Editing an antibody against a Kocuria NlpC/P60 family protein

The target is an NlpC/P60 family protein from Kocuria: MAGSAQSYKGSPYVWGGTTPGGWDCSGFTQYVYAQNGIDLPRTAAAQGAAGTPTSNPQPGDLVIQNGGGHVGIYLGNGQMISALNPGQGTQVHPVSAMSVDYYATFA

The starting antibody Fv, with its heavy chain (HC) and light chain (LC) each numbered sequentially, is: VH: EVQLVQSGGGLVQPGRSLRLSCTASGFTFRDGYMSWVRQAPGKGLEWVGFIDTSLYGATTEYAASVKGRFTISRDDSKSIAYLQMNSLKTEDTAVYYCTRKENSVTYWGQGTLVTVSS VL: DVVMTQSPLSLPVTPGEPASISCRSSQSLLHVSGINVLDWYLQKPGQSPQLLIYLASNRFSGVPDRFSGSGSGTDFTLKISRVEAEDVGVYYCMQSLDPVIYTFGPGTKVDIK

Folding the sequences together gives this model.
């Protein structure tokens, strides 16, 4: 999960997109999780609701941020990968870059 | 070019069923979700529901007004989305549109009229 | 639930004059990514909706440059710099902040007076 997610660093951001040629935050997580046999719902908020909240996140868990408006994949050590916005695309960044709502696990 | 061509409308009596088809071309159909929108005569536009890609489980969501009666499905091999409408009511009378978001743009079919009347 | 409103609901125009349509949302349509998820459509008499503007300000391919969109958050505007006879119809704004669920404004009917 976490290792394969990092292979998409630099992929472009496209609102409403779901594939590596262009995706939004929840389309990115859908793609990575589908490669690992887990079907996520389409939106960031719904993805968080489908998982189990955890206070001890592991690499590969979802990070839900900004009132349910953003989602990415935890990498450990306070780092995550997410599709941020059209200007930055898909990047590795600290979880502290945005307000964390909670972590969700599908383990 | 992106095209969504619809078929399957008509006049039906209340309580009956009807299936609408939306045939897509000009993009990789299986890579995105499909949605349905309707417009009652003289009224505004109302979202009906959507279906996600088969890669993500082809999950569906519906407006409360149609949940339990309408079913959205897809056939990726034929590039067709379907709207199965059961237990039709007179208030379901509308033009039904299929839609697809591609590169942040929402594309619309030409619309299919469904009339539910005795 | 997102509530969309439009003003005015009816807009009589004289050809050659400018027109302006307002759209308001009960919730901010500015996604954390910096994108305003608001589209504008024209539905001409007897036709399906046609996309004019997507993501608040982007003119769709083939749309004349007399159409422009602006705004952010909860307040958005569609402007027509010089109305032509072919521009009559009902204009709708649409939000899709949840990209799979659409909410439409009630429409603004533009007619030649």
């Amino acid at each position: 999960m976490a290792g394969s997610a990092q292979s998409y660093k630099g992929s472009p951001y496209v609102w409403g997109g779901t594939t590596p040629g262009g995706w939004d935050c929840s389309g990115f997580t859908q793609y990575v999780y589908a490669q690992n046999g887990i079907d996520l719902p389409r939106t960031a908020a719904a993805q968080g609701a489908a998982g189990t909240p955890t206070s001890n996140p592991q690499p590969g868990d979802l990070v839900i941020q900004n009132g349910g408006g953003h989602v990415g994949i935890y990498l450990g050590n306070g780092q995550m990968i997410s599709a941020l916005n059209p200007g930055q695309g898909t990047q590795v960044h600290p979880v502290s870059a945005m307000s964390v709502d909670y972590y969700a696990t599908f383990a | 070019e992106v095209q969504l061509v619809q078929s399957g409308g008509g006049l039906v009596q209340p309580g009956r069923s009807l299936r609408l088809s939306c045939t897509a071309s000009g993009f990789t159909f299986r890579d995105g979700y499909m949605s349905w929108v309707r417009q009652a005569p003289g009224k505004g536009l109302e979202w009906v529901g959507f279906i996600d890609t088969s890669l993500y489980g082809a999950t569906t969501e519906y407006a409360a007004s149609v949940k339990g009666r309408f079913t959205i499905s897809r056939d990726d091999s034929k590039s067709i989305a379907y709207l199965q409408m059961n237990s039709l009511k007179t208030e379901d009378t509308a033009v039904y549109y299929c839609t697809r978001k591609e590169n942040s743009v929402t594309y619309w079919g030409q619309g299919t009229l469904v009339t539910v009347s005795s | 639930d997102v509530v969309m409103t439009q003003s005015p609901l009816s807009l009589p125009v004289t050809p050659g004059e400018p027109a302006s349509i307002s759209c308001r949302s009960s919730q901010s349509l500015l996604h954390v990514s910096g994108i305003n998820v608001l589209d504008w459509y024209l539905q001409k008499p007897g036709q399906s909706p046609q996309l004019l503007i997507y993501l608040a300000s982007n003119r769709f391919s083939g749309v004349p440059d007399r159409f422009s969109g602006s705004g952010s958050g909860t307040d958005f505007t569609l402007k027509i710099s010089r109305v032509e006879a072919e521009d009559v119809g009902v204009y709708y704004c649409m939000q899709s902040l949840d990209p799979v669920i659409y909410t439409f404004g009630p429409g603004t009917k533009v007619d030649i007076k």

All structures and binding effects here come from computation, and it would take experiments to confirm them.

What does HC Y56A do? In CDR-H2, HC Tyr56 lies against target Thr18, Gln30, Tyr31 and Ala34, and hydrogen bonds to the Thr18 backbone.

Prediction: The edit is damaging, and the starting design remains the incumbent. The variant cannot be placed reliably on the target, probably because a methyl group cannot cover the surface that the ring does.

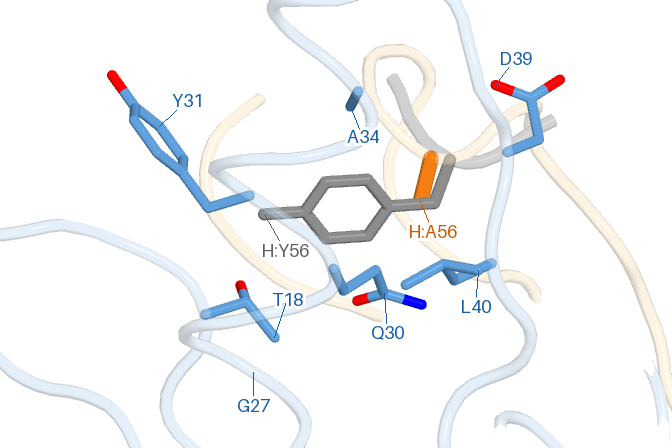
HC Y56A is shown with the old side chain in gray, the new one in orange, and target residues including Thr18, Gln30, Tyr31 and Ala34 in blue. Dashes in these pictures mark polar contacts in a single prediction; the text goes by what most predictions agree on, which may be fewer bonds.

What about LC V32S, which replaces a CDR-L1 valine resting on target Asn66?

Prediction: Serine is tolerated, with no clear gain, and is not kept. It still meets Asn66 and adds a hydrogen bond to the target Gly69 backbone, while LC Asp98 reaches target Thr43. The new bond may only repay the cost of taking a hydroxyl out of water.

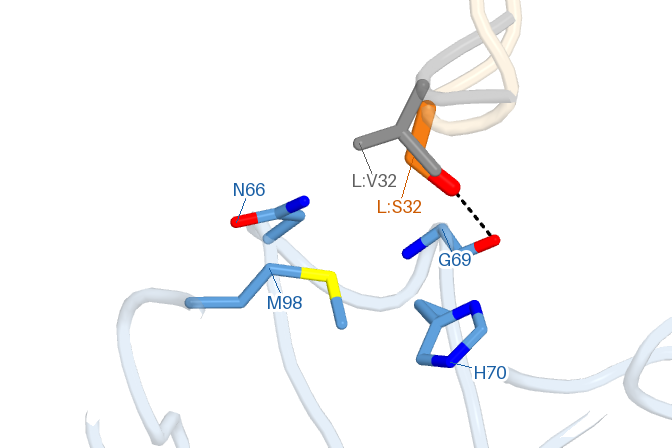
LC V32S is shown beside target Asn66, Gly69 and His70.

How does HC K101I + LC S33E fare? HC Lys101 in CDR-H3 grazes target Trp15 and Gly16. LC Ser33 in CDR-L1 touches target Tyr13 and Asn85, hydrogen bonding to the tyrosine.

Prediction: The pair is neutral, so the incumbent stays. HC Ile101 settles against Trp15 and Gly16, while LC Glu33 leaves Tyr13 and hydrogen bonds to Asn85. HC Phe50 and LC Asp98 pick up target Arg42 and Thr43 respectively, and LC Val32 shifts from target Asn66 to Leu84. Gains and losses may cancel.

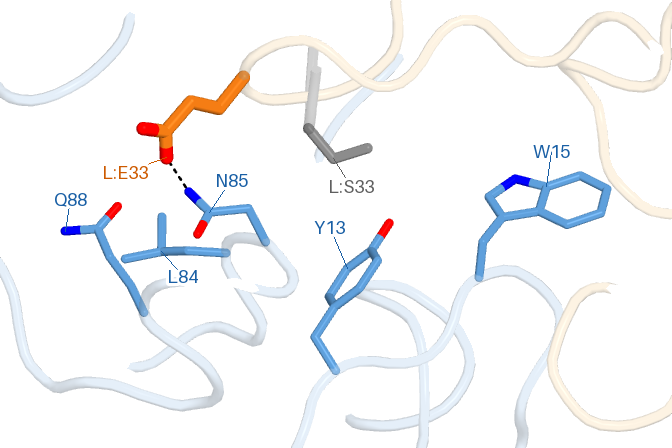
LC S33E is shown near target Tyr13, Leu84 and Asn85.

What happens with LC S33N + LC P99R? This changes the serine beside target Tyr13 and Asn85, along with a CDR-L3 proline lying against target Trp15.

Prediction: The combination is damaging and leaves the binding geometry uncertain. A long, charged arginine may be a poor substitute for a compact ring against tryptophan, although the asparagine could also contribute.

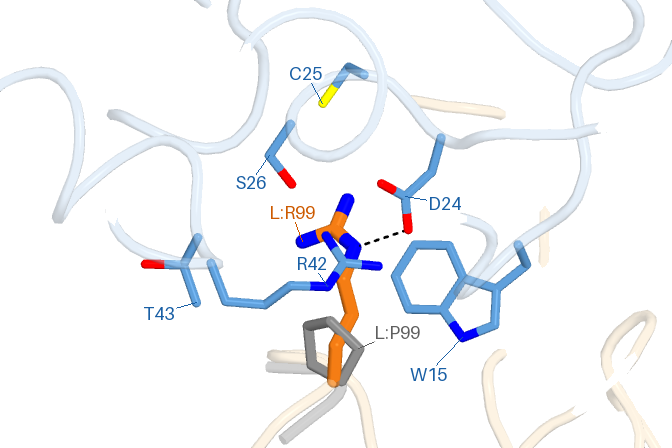
LC P99R is shown among target Trp15, Asp24, Arg42 and Thr43.

And HC S104H + LC P99A? HC Ser104 in CDR-H3 hydrogen bonds to the backbone of target Trp15, the residue that LC Pro99 also contacts.

Prediction: These edits are damaging, and no dependable complex emerges. Histidine may not fit where serine does, and alanine gives up proline's rigidity and some of its surface. Either could be responsible.

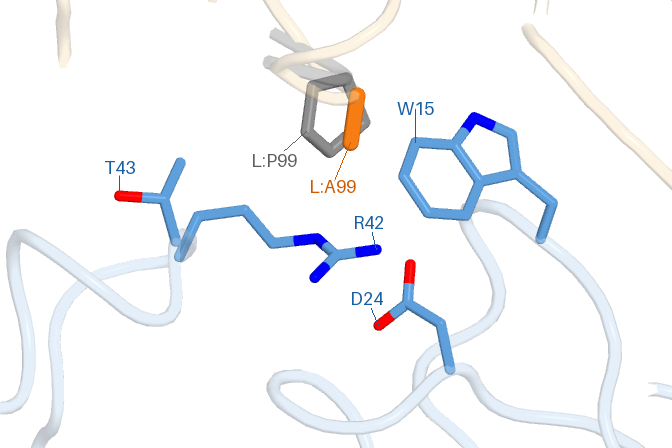
LC P99A is shown with target Trp15, Asp24, Arg42 and Thr43.

What follows from HC Y33W + HC D52T? HC Tyr33 in CDR-H1 leans on target Arg42, and HC Asp52 in CDR-H2 hydrogen bonds to target Gln30.

Prediction: The pair is severely damaging, with no trustworthy placement on the target. Threonine may fail to reproduce the carboxylate's bond to the glutamine, or tryptophan may crowd its neighbors.

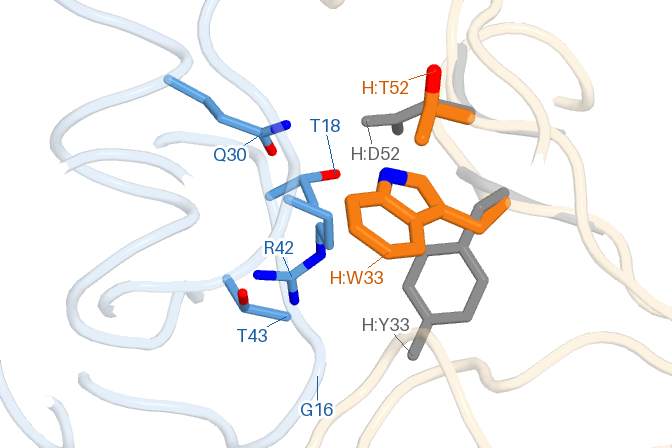
HC Y33W + HC D52T is overlaid on the incumbent's pose, near target Gln30 and Arg42.

How about LC S33G + LC L55F? The serine contacts target Tyr13 and Asn85, while LC Leu55 in CDR-L2 only brushes target Trp15.

Prediction: This is highly damaging, and the new contacts cannot be read with confidence. Glycine might loosen CDR-L1, and phenylalanine might be too bulky beside Trp15.

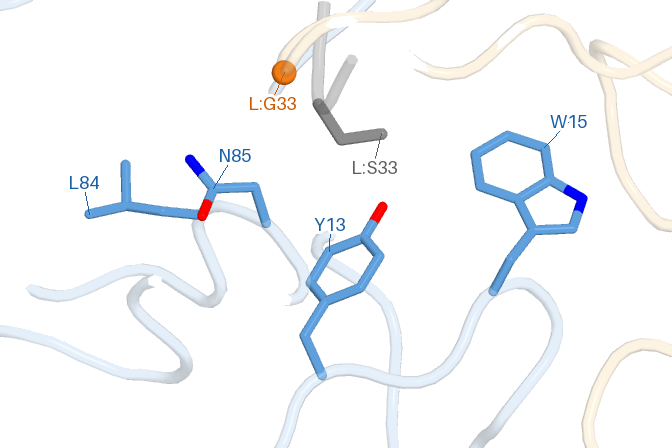
LC S33G is overlaid on the incumbent's pose, near target Tyr13 and Asn85.

What does HC D52Y + HC Y56H do? Both original residues contact target Gln30, and HC Tyr56 also covers target Thr18, Tyr31 and Ala34.

Prediction: The damage is large, and the variant finds no convincing binding position. Replacing a small acid with a bulky ring while making the nearby ring smaller and more polar plausibly spoils the fit around Gln30.

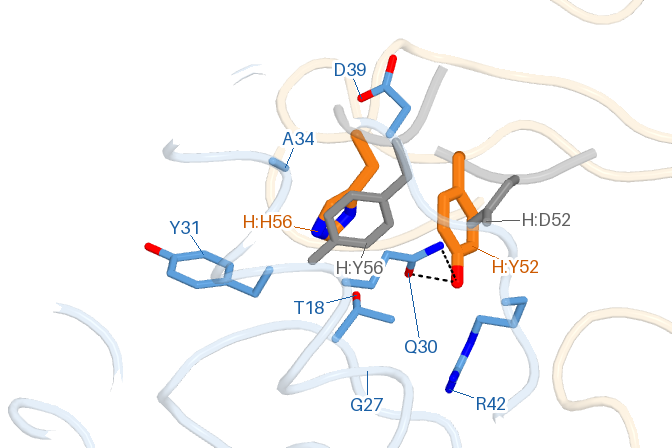
HC D52Y + HC Y56H is shown with target Thr18, Gln30, Tyr31 and Ala34.

What about HC L55G, which removes a CDR-H2 side chain that rests on target Ala34?

Prediction: The edit is advantageous, and this variant becomes the incumbent. HC Gly55 only skims target Ala34 and Asp39, so contacts do not explain the gain. Glycine may let the loop adopt a less strained turn.

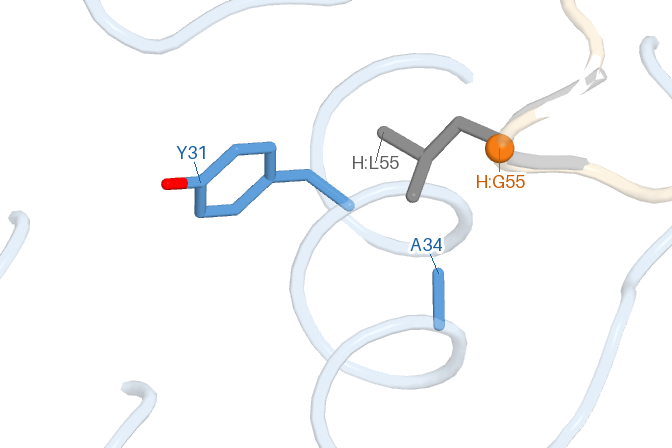
HC L55G is shown beside target Tyr31 and Ala34.

How does HC K101Y + LC S96N compare? HC Lys101 makes only glancing contact with target Trp15 and Gly16, as LC Ser96 in CDR-L3 does with Trp15.

Prediction: Together they are advantageous, and both carry forward. HC Tyr101 lies against Trp15 and Gly16, and the backbone of LC Asn96 hydrogen bonds to Trp15. LC Leu55 closes in on Trp15 and LC Pro99 on target Arg42. Meanwhile HC Asp31 lets go of target Thr18 and Thr19, and HC Tyr33 of Arg42. Enclosing the tryptophan seems to outweigh those losses, though neither edit can be credited alone.

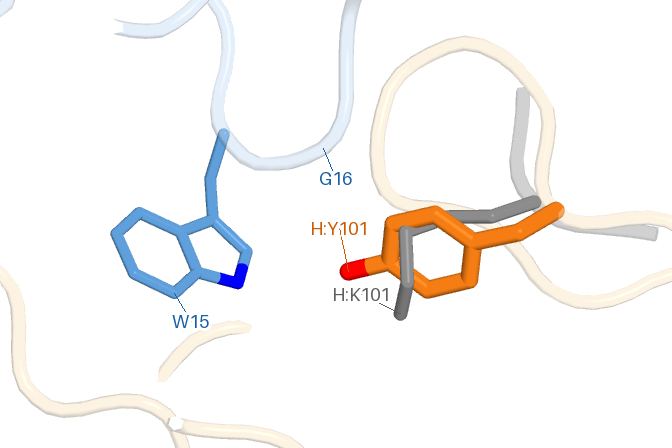
HC K101Y is shown with target Trp15 and Gly16.

What happens with LC H31F + LC L55I? Both original residues sit against target Trp15, and LC His31 in CDR-L1 also hydrogen bonds to the target Gly69 backbone.

Prediction: The edits are strongly damaging and yield no reliable pose. Phenylalanine's side chain cannot make histidine's hydrogen bond, and isoleucine branches closer to the backbone than leucine. Either might upset the fit around Trp15.

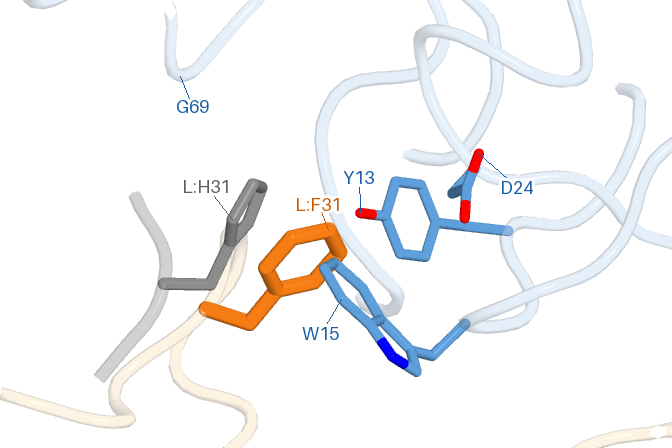
LC H31F is overlaid on the incumbent's pose, near target Trp15 and Gly69.

And HC N103L + LC S33A? HC Asn103 in CDR-H3 just reaches target Val14, and LC Ser33 now touches target Tyr13 and Asn85 without a hydrogen bond.

Prediction: This pair is advantageous and joins the incumbent. HC Leu103 lightly touches target Val14 and Trp15, and LC Ala33 retains only Asn85. HC Ser104 loses its bond to Trp15, and LC Ile35 its contact with Tyr13. The contacts offer no clear explanation, though less polar side chains may be easier to bury here.

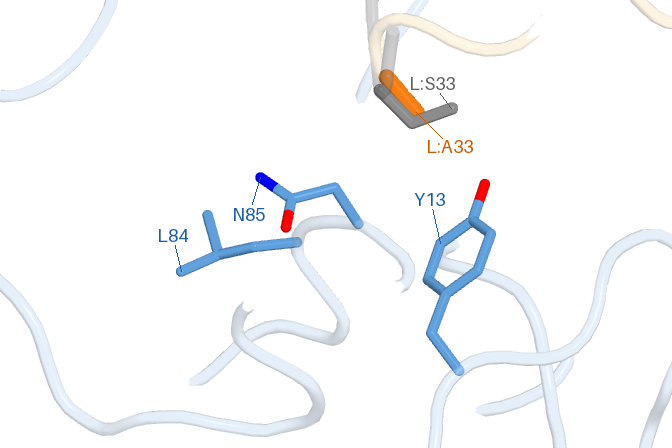
LC S33A is shown near target Tyr13, Leu84 and Asn85.

What does HC D52T + LC I35F do? The aspartate hydrogen bonds to target Gln30, and the CDR-L1 isoleucine nestles against target Trp15 and Pro86.

Prediction: The combination is very damaging, leaving the complex poorly defined. Every variant that replaces HC Asp52 has fared far worse, which suggests its bond matters, but each carries another edit. Here phenylalanine could also crowd Trp15.

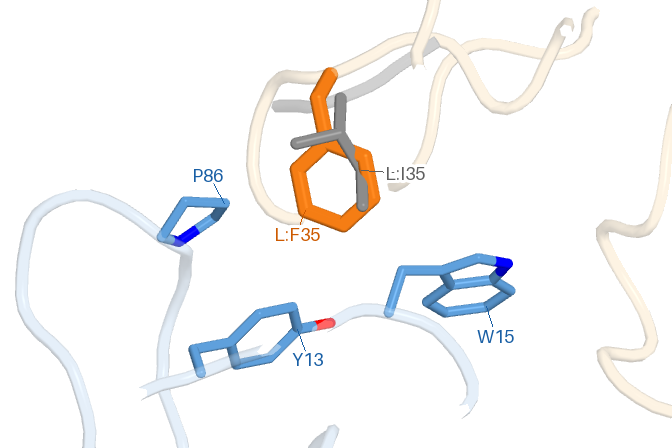
LC I35F is shown with target Tyr13, Trp15 and Pro86.

How does HC Y56W + LC V37F fare? HC Tyr56 still spans target Thr18, Gln30, Tyr31 and Ala34, while LC Val37 in CDR-L1 abuts target Trp15.

Prediction: Enlarging both is severely damaging, and no credible binding arrangement results. One or both sites probably lack room for the extra bulk.

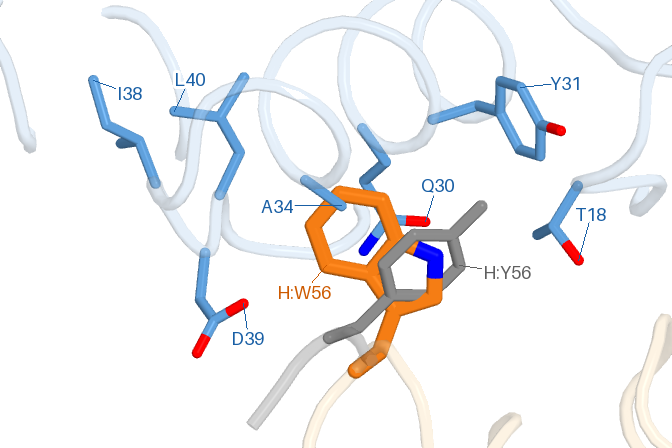
HC Y56W is shown among target Thr18, Gln30, Tyr31 and Ala34.

What about HC G57M + LC L55D? The CDR-H2 glycine grazes target Asp39, and the leucine rests on target Trp15.

Prediction: These edits are highly damaging. HC Met57 still only grazes Asp39, LC Asp55 scarcely reaches Trp15, and HC Tyr56 loses its hold on target Thr18 and Gln30, hydrogen bond included. A charge likely suits the tryptophan's surface poorly, and methionine may distort CDR-H2.

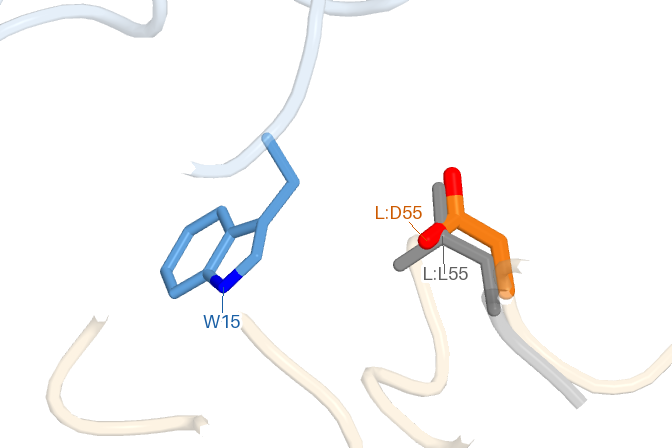
LC L55D is shown beside target Trp15.

What happens when HC Y33F + HC Y56F removes the hydroxyl from each ring? HC Tyr33 now only brushes target Gly16, while HC Tyr56 covers its usual patch and hydrogen bonds to the target Thr18 backbone.

Prediction: The pair is advantageous and is kept. HC Phe56 gives up the hydrogen bond but stays against target Thr18, Gln30, Tyr31 and Ala34, and HC Phe33 still brushes Gly16. LC Asp98 gains contact with target Thr43, and LC Pro99 with Gly16. The ring appears to matter more than the hydroxyl at HC position 56, though either edit could supply the gain.

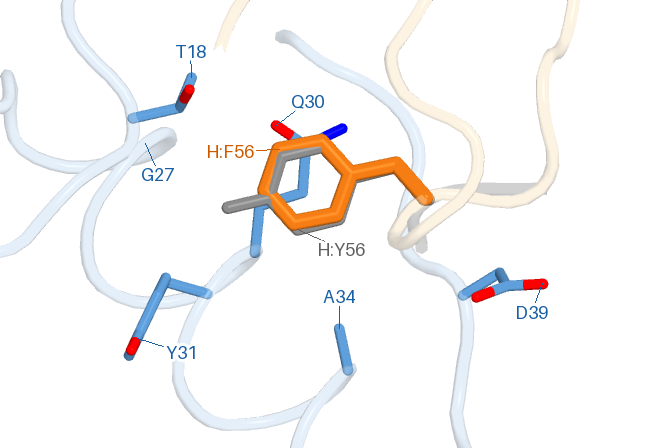
HC Y56F is shown among target Thr18, Gln30, Tyr31 and Ala34.

The best design overall carries HC Y33F + L55G + Y56F + K101Y + N103L and LC S33A + S96N. It is predicted to be far better than the starting design, with a confidently modelled interface.

Its sequence is: VH: EVQLVQSGGGLVQPGRSLRLSCTASGFTFRDGFMSWVRQAPGKGLEWVGFIDTSGFGATTEYAASVKGRFTISRDDSKSIAYLQMNSLKTEDTAVYYCTRYELSVTYWGQGTLVTVSS VL: DVVMTQSPLSLPVTPGEPASISCRSSQSLLHVAGINVLDWYLQKPGQSPQLLIYLASNRFSGVPDRFSGSGSGTDFTLKISRVEAEDVGVYYCMQNLDPVIYTFGPGTKVDIK

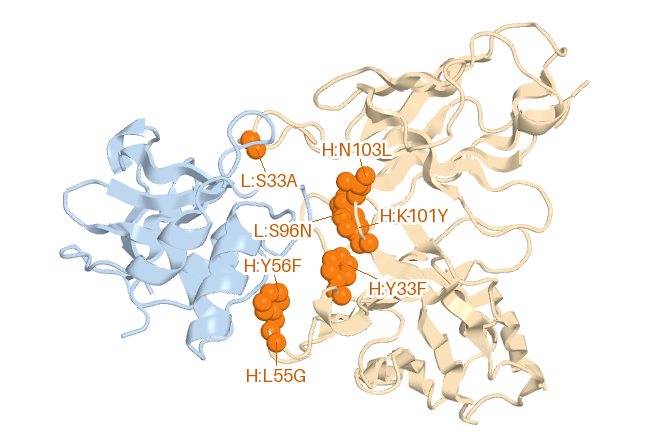
The whole final complex shows the target in pale blue and the binder in pale orange, with side chains that differ from the start as orange spheres.

Against this target, the predictions favor a close-fitting, largely nonpolar enclosure for Trp15. LC His31, Ile35, Val37, Leu55 and Pro99 surround it, and the LC Asn96 backbone supplies a hydrogen bond. LC His31 also bonds to the target Gly69 backbone, which argues for a polar ring there, while HC Tyr101 covers neighboring target Gly16. At the edges, small side chains at LC positions 32 and 33 meet target Asn66 and Asn85, and LC Asp98 and Pro99 reach target Thr43 and Arg42.

At the patch around target Gln30, the predictions favor a hydrogen-bonding aspartate at HC position 52, a six-membered aromatic ring at HC position 56, and glycine at HC position 55, the only gain traced to a single edit. They disfavor cutting that ring back to alanine. With less certainty, because the edits come in pairs, they also disfavor histidine or tryptophan in its place, replacing HC Asp52 or LC His31, and putting charge or bulkier aromatic rings into the LC residues that line target Trp15.